Designing a nanobody against the UPF0235 protein MBHS_01059

The surface this nanobody covers has three parts: a strand with the charged loop that leads into it, a mostly hydrophobic stretch of helix, and a loop near the C-terminus. It belongs to the UPF0235 protein MBHS_01059 from Candidatus Venteria ishoeyi. All structures and effects on binding described here come from computer prediction, with no laboratory measurement behind them.

Target sequence: MLLQVQIQPRASRDEIVGEIATEQGPRLKIRITAPPIDGKANAHLRKLLAKIFGIAKTRIHIINGETSRNKRLRICAPKKLPEDIQKE

Starting nanobody: QVQLVESGGGSVQAGGSLRLSCAASGSTFSVLTYGWFRQAPGKEREGVAALSRIEGTTYYADSVKGRFTVSLDNAKNTVYLQMNSLKPEDTALYYCAASNAADLLPLIGNGANYWGQGTQVTVSA

Computed backbone of the complex, before any changes:
Amino acid sequence: MLLQVQIQPRASRDEIVGEIATEQGPRLKIRITAPPIDGKANAHLRKLLAKIFGIAKTRIHIINGETSRNKRLRICAPKKLPEDIQKE
Amino acid sequence: QVQLVESGGGSVQAGGSLRLSCAASGSTFSVLTYGWFRQAPGKEREGVAALSRIEGTTYYADSVKGRFTVSLDNAKNTVYLQMNSLKPEDTALYYCAASNAADLLPLIGNGANYWGQGTQVTVSA
């Protein structure tokens, strides 16, 4: 499964905001509490998504945008799928 | 958009048990927390129990601790409230609620994103 996100770091709480339009197409906006330091933000995002999808963190890979708020991720064998962004 | 549908309400005698169910549908991926509220006639709506889908943490109001248990079947997107040792003061309209935020605070107050229509629980002496 491929997932496109836009992260908002330093948020007061973790939150799934919803789909937003961007210049590169729709992205799932996600607020995270972690600071905008890429190593910490990426680790927090992977941990959060692992819990949301019901899978181990090792099944979540950032394939584009490692240093960007706009990221593309690969989710391997998710146990729960988002209805508005799932792909076959 | 998330729809919440409660079931399992009814009438019981004091000391009895009921299990409420709340089926969630729609964009349930974005729902991180679930909760149960109740409103008795002439009273403010109050949070009863809440659960994090991602942390497994729970909250219970003091008035129901030890008697009520909230749980989630994540595969069915269904939240349960097991109510044991029911008392007449538990009589209320019970609402399912859900939030997109990870912390339980919206489900203790009035900050939930989604609400069900409610199911009536009546406990007779």
């Amino acid at each position: 499964m491929l997932l496109q996100v836009q992260i908002q770091p330093r948020a007061s709480r973790d939150e799934i905001v919803g789909e937003i339009a961007t210049e590169q197409g729709p992205r799932l906006k996600i607020r995270i509490t972690a600071p905008p330091i890429d190593g910490k933000a990426n680790a927090h995002l992977r941990k959060l998504l692992a819990k949301i999808f019901g899978i181990a963190k090792t099944r979540i890979h950032i394939i584009n945008g490692e240093t960007s708020r706009n990221k593309r991720l690969r989710i391997c064998a998710p146990k729960k799928l988002p209805e508005d962004i799932q792909k076959e | 958009q998330v729809q919440l549908v409660e079931s399992g309400g009814g009438s019981v005698q004091a000391g009895g048990s009921l299990r409420l169910s709340c089926a969630a549908s729609g964009s349930t991926f974005s729902v991180l927390t679930y909760g149960w509220f109740r409103q008795a006639p002439g009273k403010e709506r109050e949070g009863v129990a809440a659960l994090s889908r991602i942390e497994g943490t729970t909250y219970y109001a003091d008035s129901v601790k030890g008697r009520f248990t909230v749980s989630l079947d994540n595969a069915k997107n269904t939240v349960y409230l097991q109510m044991n040792s029911l008392k007449p003061e538990d009589t209320a309209l019970y609402y399912c609620a859900a939030s997109n935020a990870a912390d339980l605070l919206p489900l203790i107050g009035n900050g939930a994103n989604y609400w069900g229509q409610g199911t009536q629980v009546t406990v007779s002496a």

Residues are numbered sequentially along each chain, not by an antibody scheme. At the start, the binder's CDR3 meets target R13, D14 and I16, CDR2 lies by target K51 and I52, and CDR1 reaches from target I16 to P82. Each round makes one or more replacements in the binder and is compared with the current lead, the best design up to that point.

1. The first round is F29→I/S30→T/D103→Q. Binder F29 rests against target I52, F53, L81 and P82, S30 touches target I16, and D103 forms a salt bridge with target R13. Predicted affinity is lower, so the starting design stays. The variant has no reliable placement on the target. Glutamine lacks the charge needed to pair with R13, a plausible cost, though any of the three replacements could be responsible.

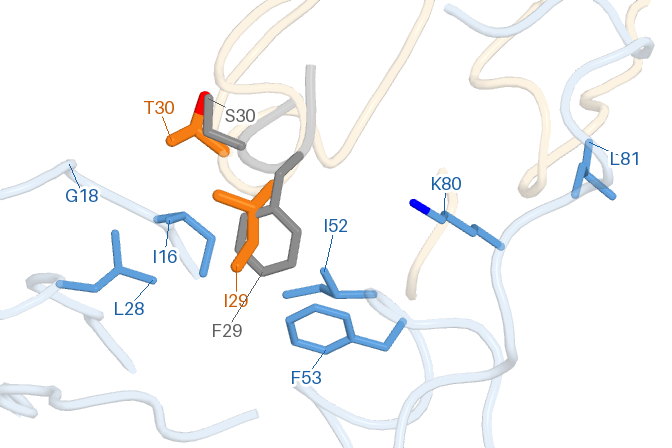
F29→I and S30→T near target I16, I52 and F53, with old side chains gray, new ones orange and target residues blue. Here and below, any dashes link polar atoms that lie close in one sampled model; the description keeps to bonds found in a majority of the models.

2. Next comes G26→S/E55→D. Binder G26 only grazes target E83, while E55 lies along target K51 and makes a salt bridge to it. The pair is disfavored by the calculation and dropped. Neither new residue holds a contact, and binder R53 and N77 lose theirs with target K80. Aspartate keeps the charge but is one carbon shorter and may not reach K51; the serine could also contribute.

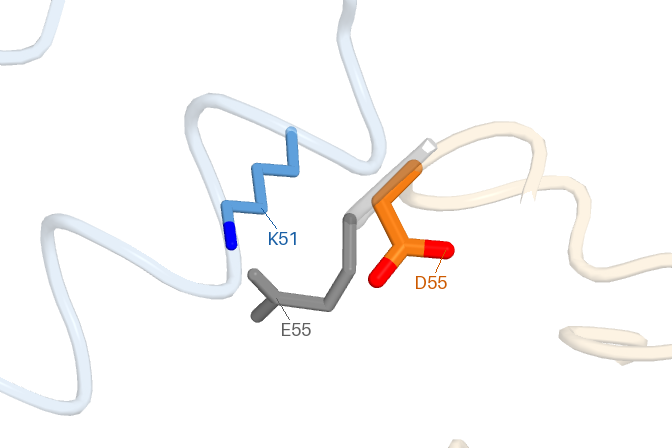
E55→D beside target K51.

3. R53→Y replaces a CDR2 arginine that hydrogen-bonds to the backbone of target I52 and lies against the similarly charged target K80. This is predicted to strengthen binding, and the variant becomes the current lead. Y53 only brushes K51, I52 and K80, but its neighbors adjust. Binder I54 trades I52 for target L48 and gains a backbone hydrogen bond to K51, F29 reaches target L28, and E55 loses its hold on K51. Removing the repulsion with K80 probably helps, perhaps by letting CDR2 settle differently on the helix.

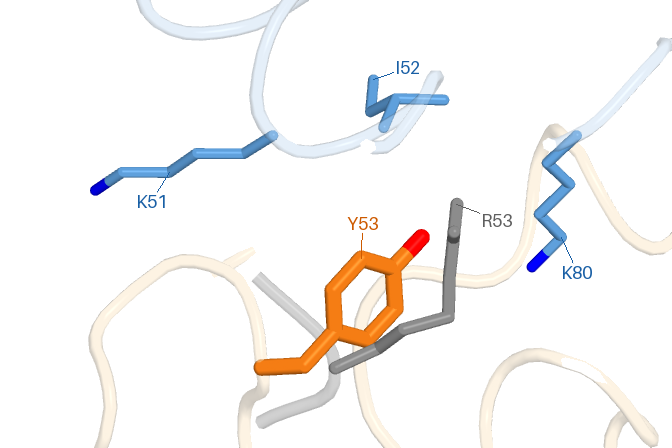
R53→Y with target K51, I52 and K80.

4. In T28→V/S30→I/N100→R, binder T28 starts out skimming target K80, S30 touches target I16, and N100 hydrogen-bonds to the I16 backbone. The calculation favors the combination, and all three replacements are carried forward. V28 has no stable contact in this model, I30 sits against I16, and R100 keeps the backbone bonds while also leaning on I16. More nonpolar surface around that isoleucine is a reasonable explanation, although the individual contributions are unknown.

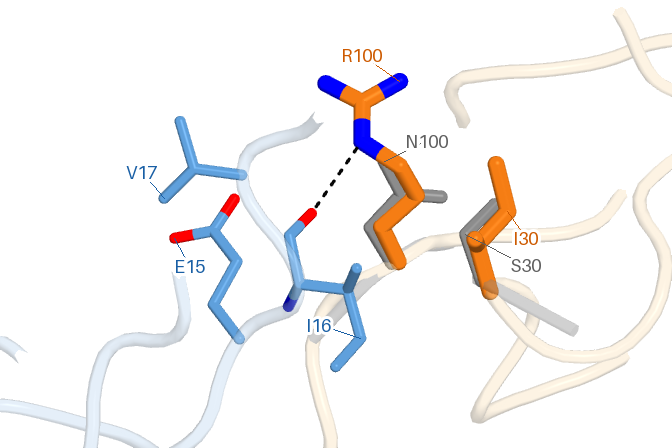
N100→R and S30→I with target E15, I16 and V17.

5. L32→H changes the CDR1 leucine that touches both target I16 and I52. Predicted affinity is much lower, and leucine is kept. The model no longer settles on a binding arrangement. A flat, polar histidine ring is probably a poor fit between two hydrocarbon side chains, which offer it no hydrogen-bonding partner.

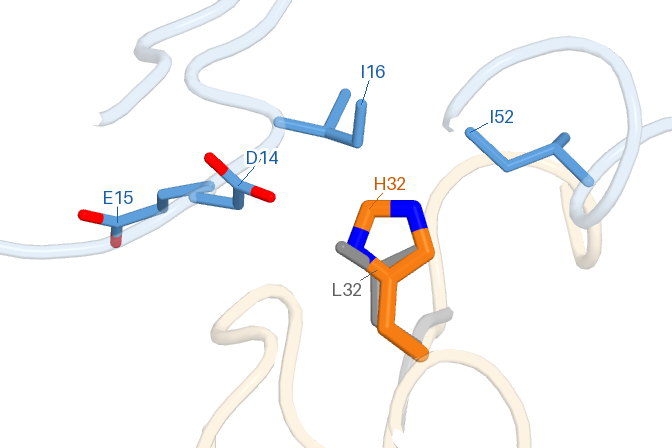
L32→H, overlaid on the earlier pose, with target D14, E15, I16 and I52.

6. This round tries I30→F/R100→M/D103→N. Binder I30 and R100 both contact target I16, R100 also bonds to its backbone, and D103 lies against target R13 in a salt bridge. The set is predicted to impair binding severely and is discarded. With no dependable pose to inspect, the cause stays open: phenylalanine may crowd I16, methionine removes a positive charge, and asparagine cannot pair ionically with R13.

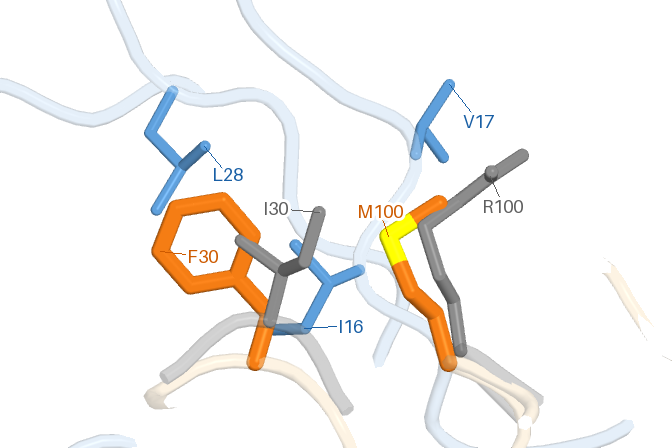
R100→M and I30→F, overlaid on the earlier pose, with target I16, V17 and L28.

7. F29→I/L107→I alters two loops. In the current lead, binder F29 contacts target I85, and L107 in CDR3 has no lasting contact. Predicted affinity is higher, so both replacements join the lead. I29 nestles against target I52, F53 and P82, I107 still has no regular partner, and the adjacent P106 now meets target R13. The compact isoleucine may suit this hydrophobic patch better than a ring, or I107 may help by repositioning CDR3. Evidently F29→I, also present in round 1, can be part of a favorable design.

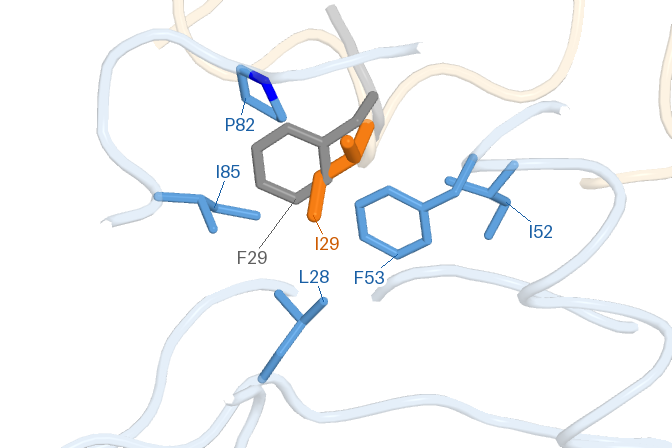
F29→I with target L28, I52, F53, P82 and I85.

8. I54→M concerns the CDR2 residue that rests on target L48 and K51 and makes a backbone hydrogen bond to K51. The calculation strongly disfavors it, and I54 stays. No trustworthy complex emerges. Methionine is also hydrophobic, but it is longer, unbranched and more flexible, which suggests that the helix calls for a particular shape as well as a nonpolar surface.

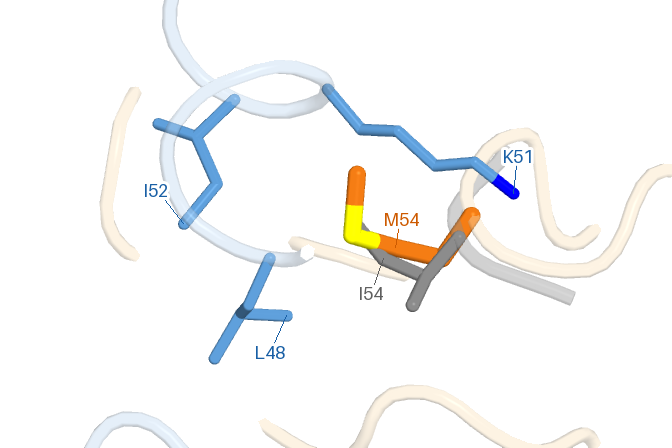
I54→M with target L48, K51 and I52.

9. L32→I exchanges the binder leucine spanning target I16 and I52 for its isomer. This is predicted to weaken binding greatly, leaving the lead unchanged. I32 touches the same two residues, so the contacts do not explain the drop. Moving the branch closer to the backbone may spoil the detailed fit or strain CDR1.

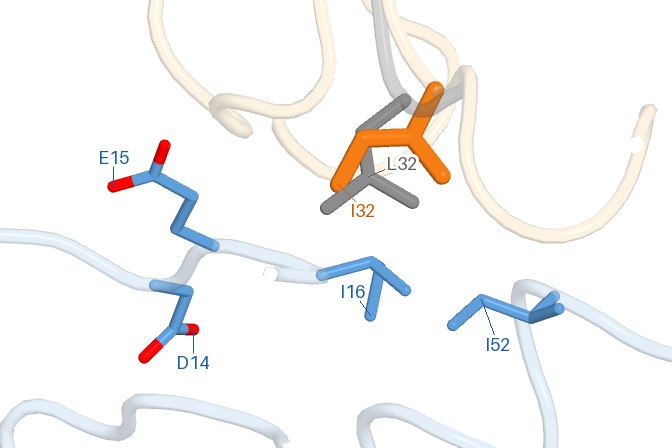
L32→I with target D14, E15, I16 and I52.

10. The replacements here are I54→V/A101→L/P106→F. Binder I54 holds target L48 and K51, A101 lightly touches target R13, D14 and E15, and P106 rests against R13. Predicted affinity is far lower, and none is retained. V54 keeps both neighbors but loses the backbone hydrogen bond. L101 presses on R13 and E15, and R100 gains a salt bridge to E15, while F106 makes no consistent contact and D103 no longer lies snugly against R13. The new contacts apparently fail to compensate for the lost ones.

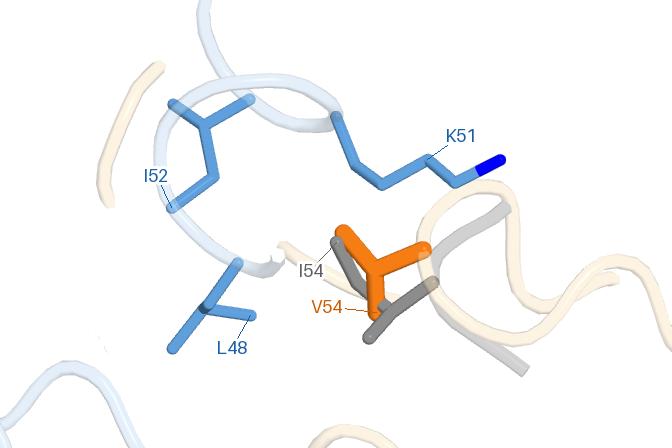
I54→V with target L48, K51 and I52.

11. V28→M lengthens a CDR1 side chain that, in the current lead, now lies against target K80. The calculation disfavors the replacement, so valine remains. M28 keeps no firm contact with the target. A short, branched group may stay against the hydrocarbon stem of the lysine more readily than a flexible chain does.

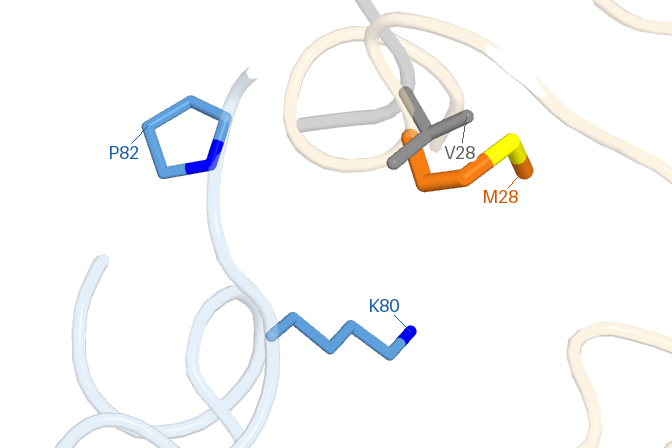
V28→M near target K80 and P82.

12. G26→S/A101→M enlarges two small binder residues, G26 at the fringe of target E83 and A101 just touching target R13, D14 and E15. Together they are predicted to impair binding sharply and are set aside. S26 still only grazes E83, while M101 lies against R13 and E15, as leucine did in round 10. Hydrophobic bulk may be unwelcome among these charges, but G26→S also featured in the weaker prediction of round 2, so either could be the cause.

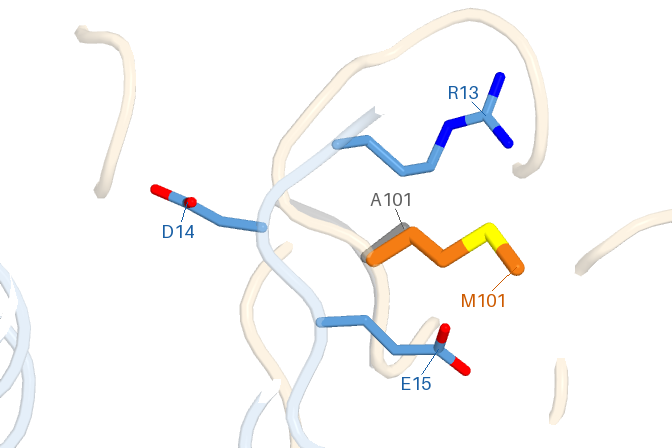
A101→M with target R13, D14 and E15.

13. V28→T restores the starting residue where the binder's valine meets target K80. Predicted affinity is lower, and V28 is kept. The threonine makes only glancing contact with K80. The two side chains have nearly the same shape and differ by a hydroxyl in place of a methyl, so nonpolar character appears to matter here along with size.

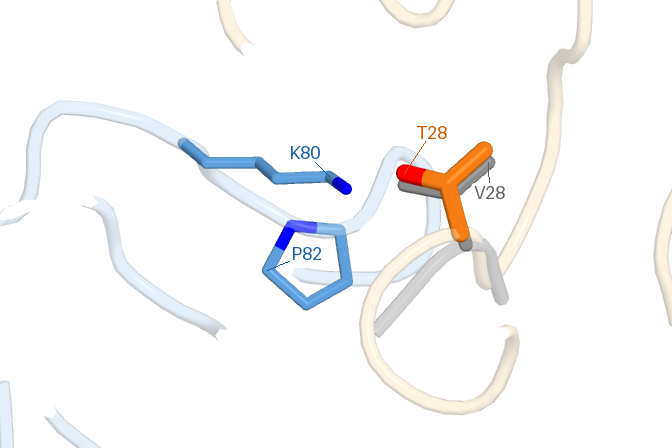
V28→T near target K80 and P82.

14. In I29→F/A102→V/G109→N, binder I29 begins against target I52, F53 and P82, A102 touches target D14 and shares a backbone hydrogen bond with it, and G109 has no persistent contact. The trio is heavily disfavored by the calculation and goes no further. Its position on the target is uncertain. Earlier leads accommodated F29, which casts some suspicion on valine crowding D14 or asparagine restricting CDR3, but neither is tested alone.

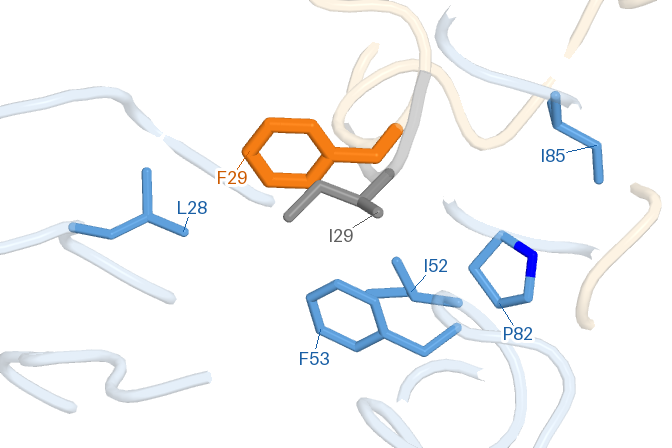
I29→F with target L28, I52, F53, P82 and I85.

15. S27→R/Y53→R introduces two arginines. Binder S27 has no regular partner, and Y53 sits loosely by target K51, I52 and K80. The pair is predicted to weaken binding, so the current lead stands. R27 forms a salt bridge with target E19, and R53 lies against I52 and regains its hydrogen bond to that backbone. These gains do not account for the result. In line with round 3, a positive charge near K51 and K80 may cost more than they return.

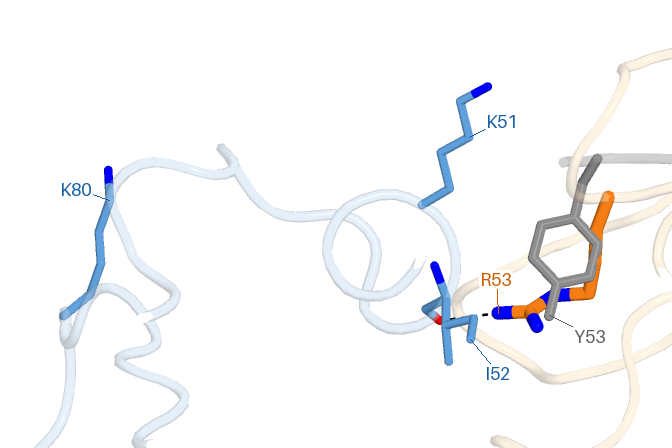
Y53→R with target K51, I52 and K80.

16. L32→Y/D103→I/P106→T changes the binder leucine between target I16 and I52, along with two residues that contact target R13, one through a salt bridge. Predicted affinity is much lower, and the variant is not kept. The model cannot place it with confidence. Tyrosine may be too bulky for a site already sensitive to shape, and isoleucine offers R13 no countercharge, though their effects cannot be separated from that of T106.

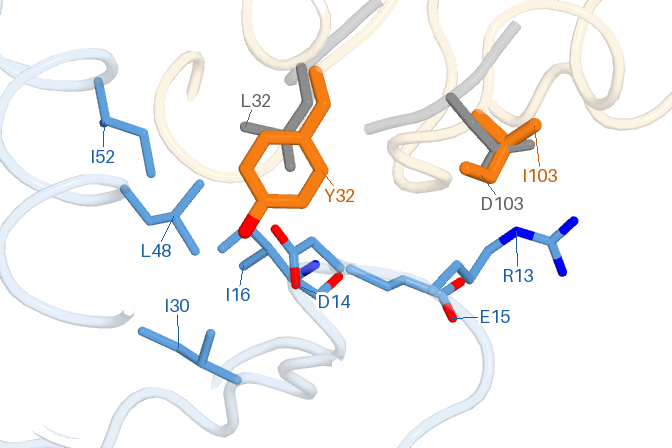
L32→Y and D103→I, overlaid on the earlier pose, with target R13, D14, I16 and I52.

17. G26→K puts a long, positive side chain where the binder's glycine skims the negative target E83. The replacement is predicted to impair binding substantially, and glycine stays. K26 finds no stable partner and the binder shifts: I29 loses target I52 and F53, and P106 leaves target R13 as A101 moves against it. Glycine can adopt backbone angles that are difficult for other residues, so CDR1 may need it to position I29. That would also fit both serine variants.

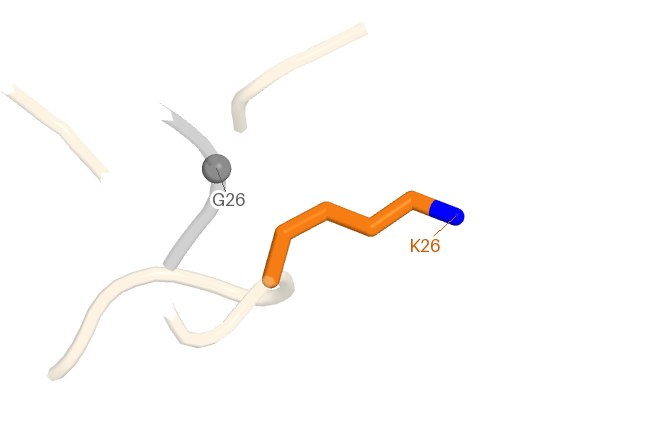
G26→K, with the previous binder overlaid on the new pose and no target residue close enough to draw.

The best design overall is the lead from round 7, carrying T28→V/F29→I/S30→I/R53→Y/N100→R/L107→I. Its predicted affinity is far higher than that of the starting nanobody, and its interface is modelled with confidence.

Final nanobody: QVQLVESGGGSVQAGGSLRLSCAASGSVIIVLTYGWFRQAPGKEREGVAALSYIEGTTYYADSVKGRFTVSLDNAKNTVYLQMNSLKPEDTALYYCAASRAADLLPIIGNGANYWGQGTQVTVSA

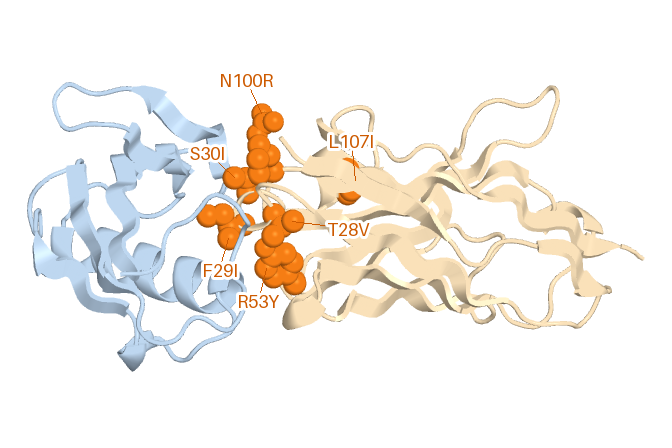
The final complex, with the target pale blue, the binder pale orange and side chains that differ from the start as orange spheres.

On this target, the predictions favor closely fitted aliphatic side chains at the center of the interface. Binder L32 spans target I16 and I52, I30 adds cover over I16, I29 meets I52, F53 and P82, and I54 rests on L48 and K51. The evidence is clearest at positions 32 and 54, where even a single conservative replacement greatly lowers predicted affinity. Beside target K80, the calculation prefers a small nonpolar valine at binder position 28 and tyrosine over arginine at 53.

Polar contacts frame this center. Binder R100 and A102 make backbone hydrogen bonds with target I16 and D14, and framework N74 and N77 hydrogen-bond to target K80, with N74 also reaching the K51 backbone. Binder D103 and P106 flank target R13. A negative charge at 103 looks worth keeping, although it is only ever changed together with other positions.

The predictions argue against reshaping binder L32 or I54, placing a positive charge at 53 and replacing G26. More tentatively, they discourage larger side chains at 101 and 102. Several variants gain contacts and still have lower predicted affinity, so preserving the fit around target I16 and I52 appears more valuable than adding salt bridges at the rim.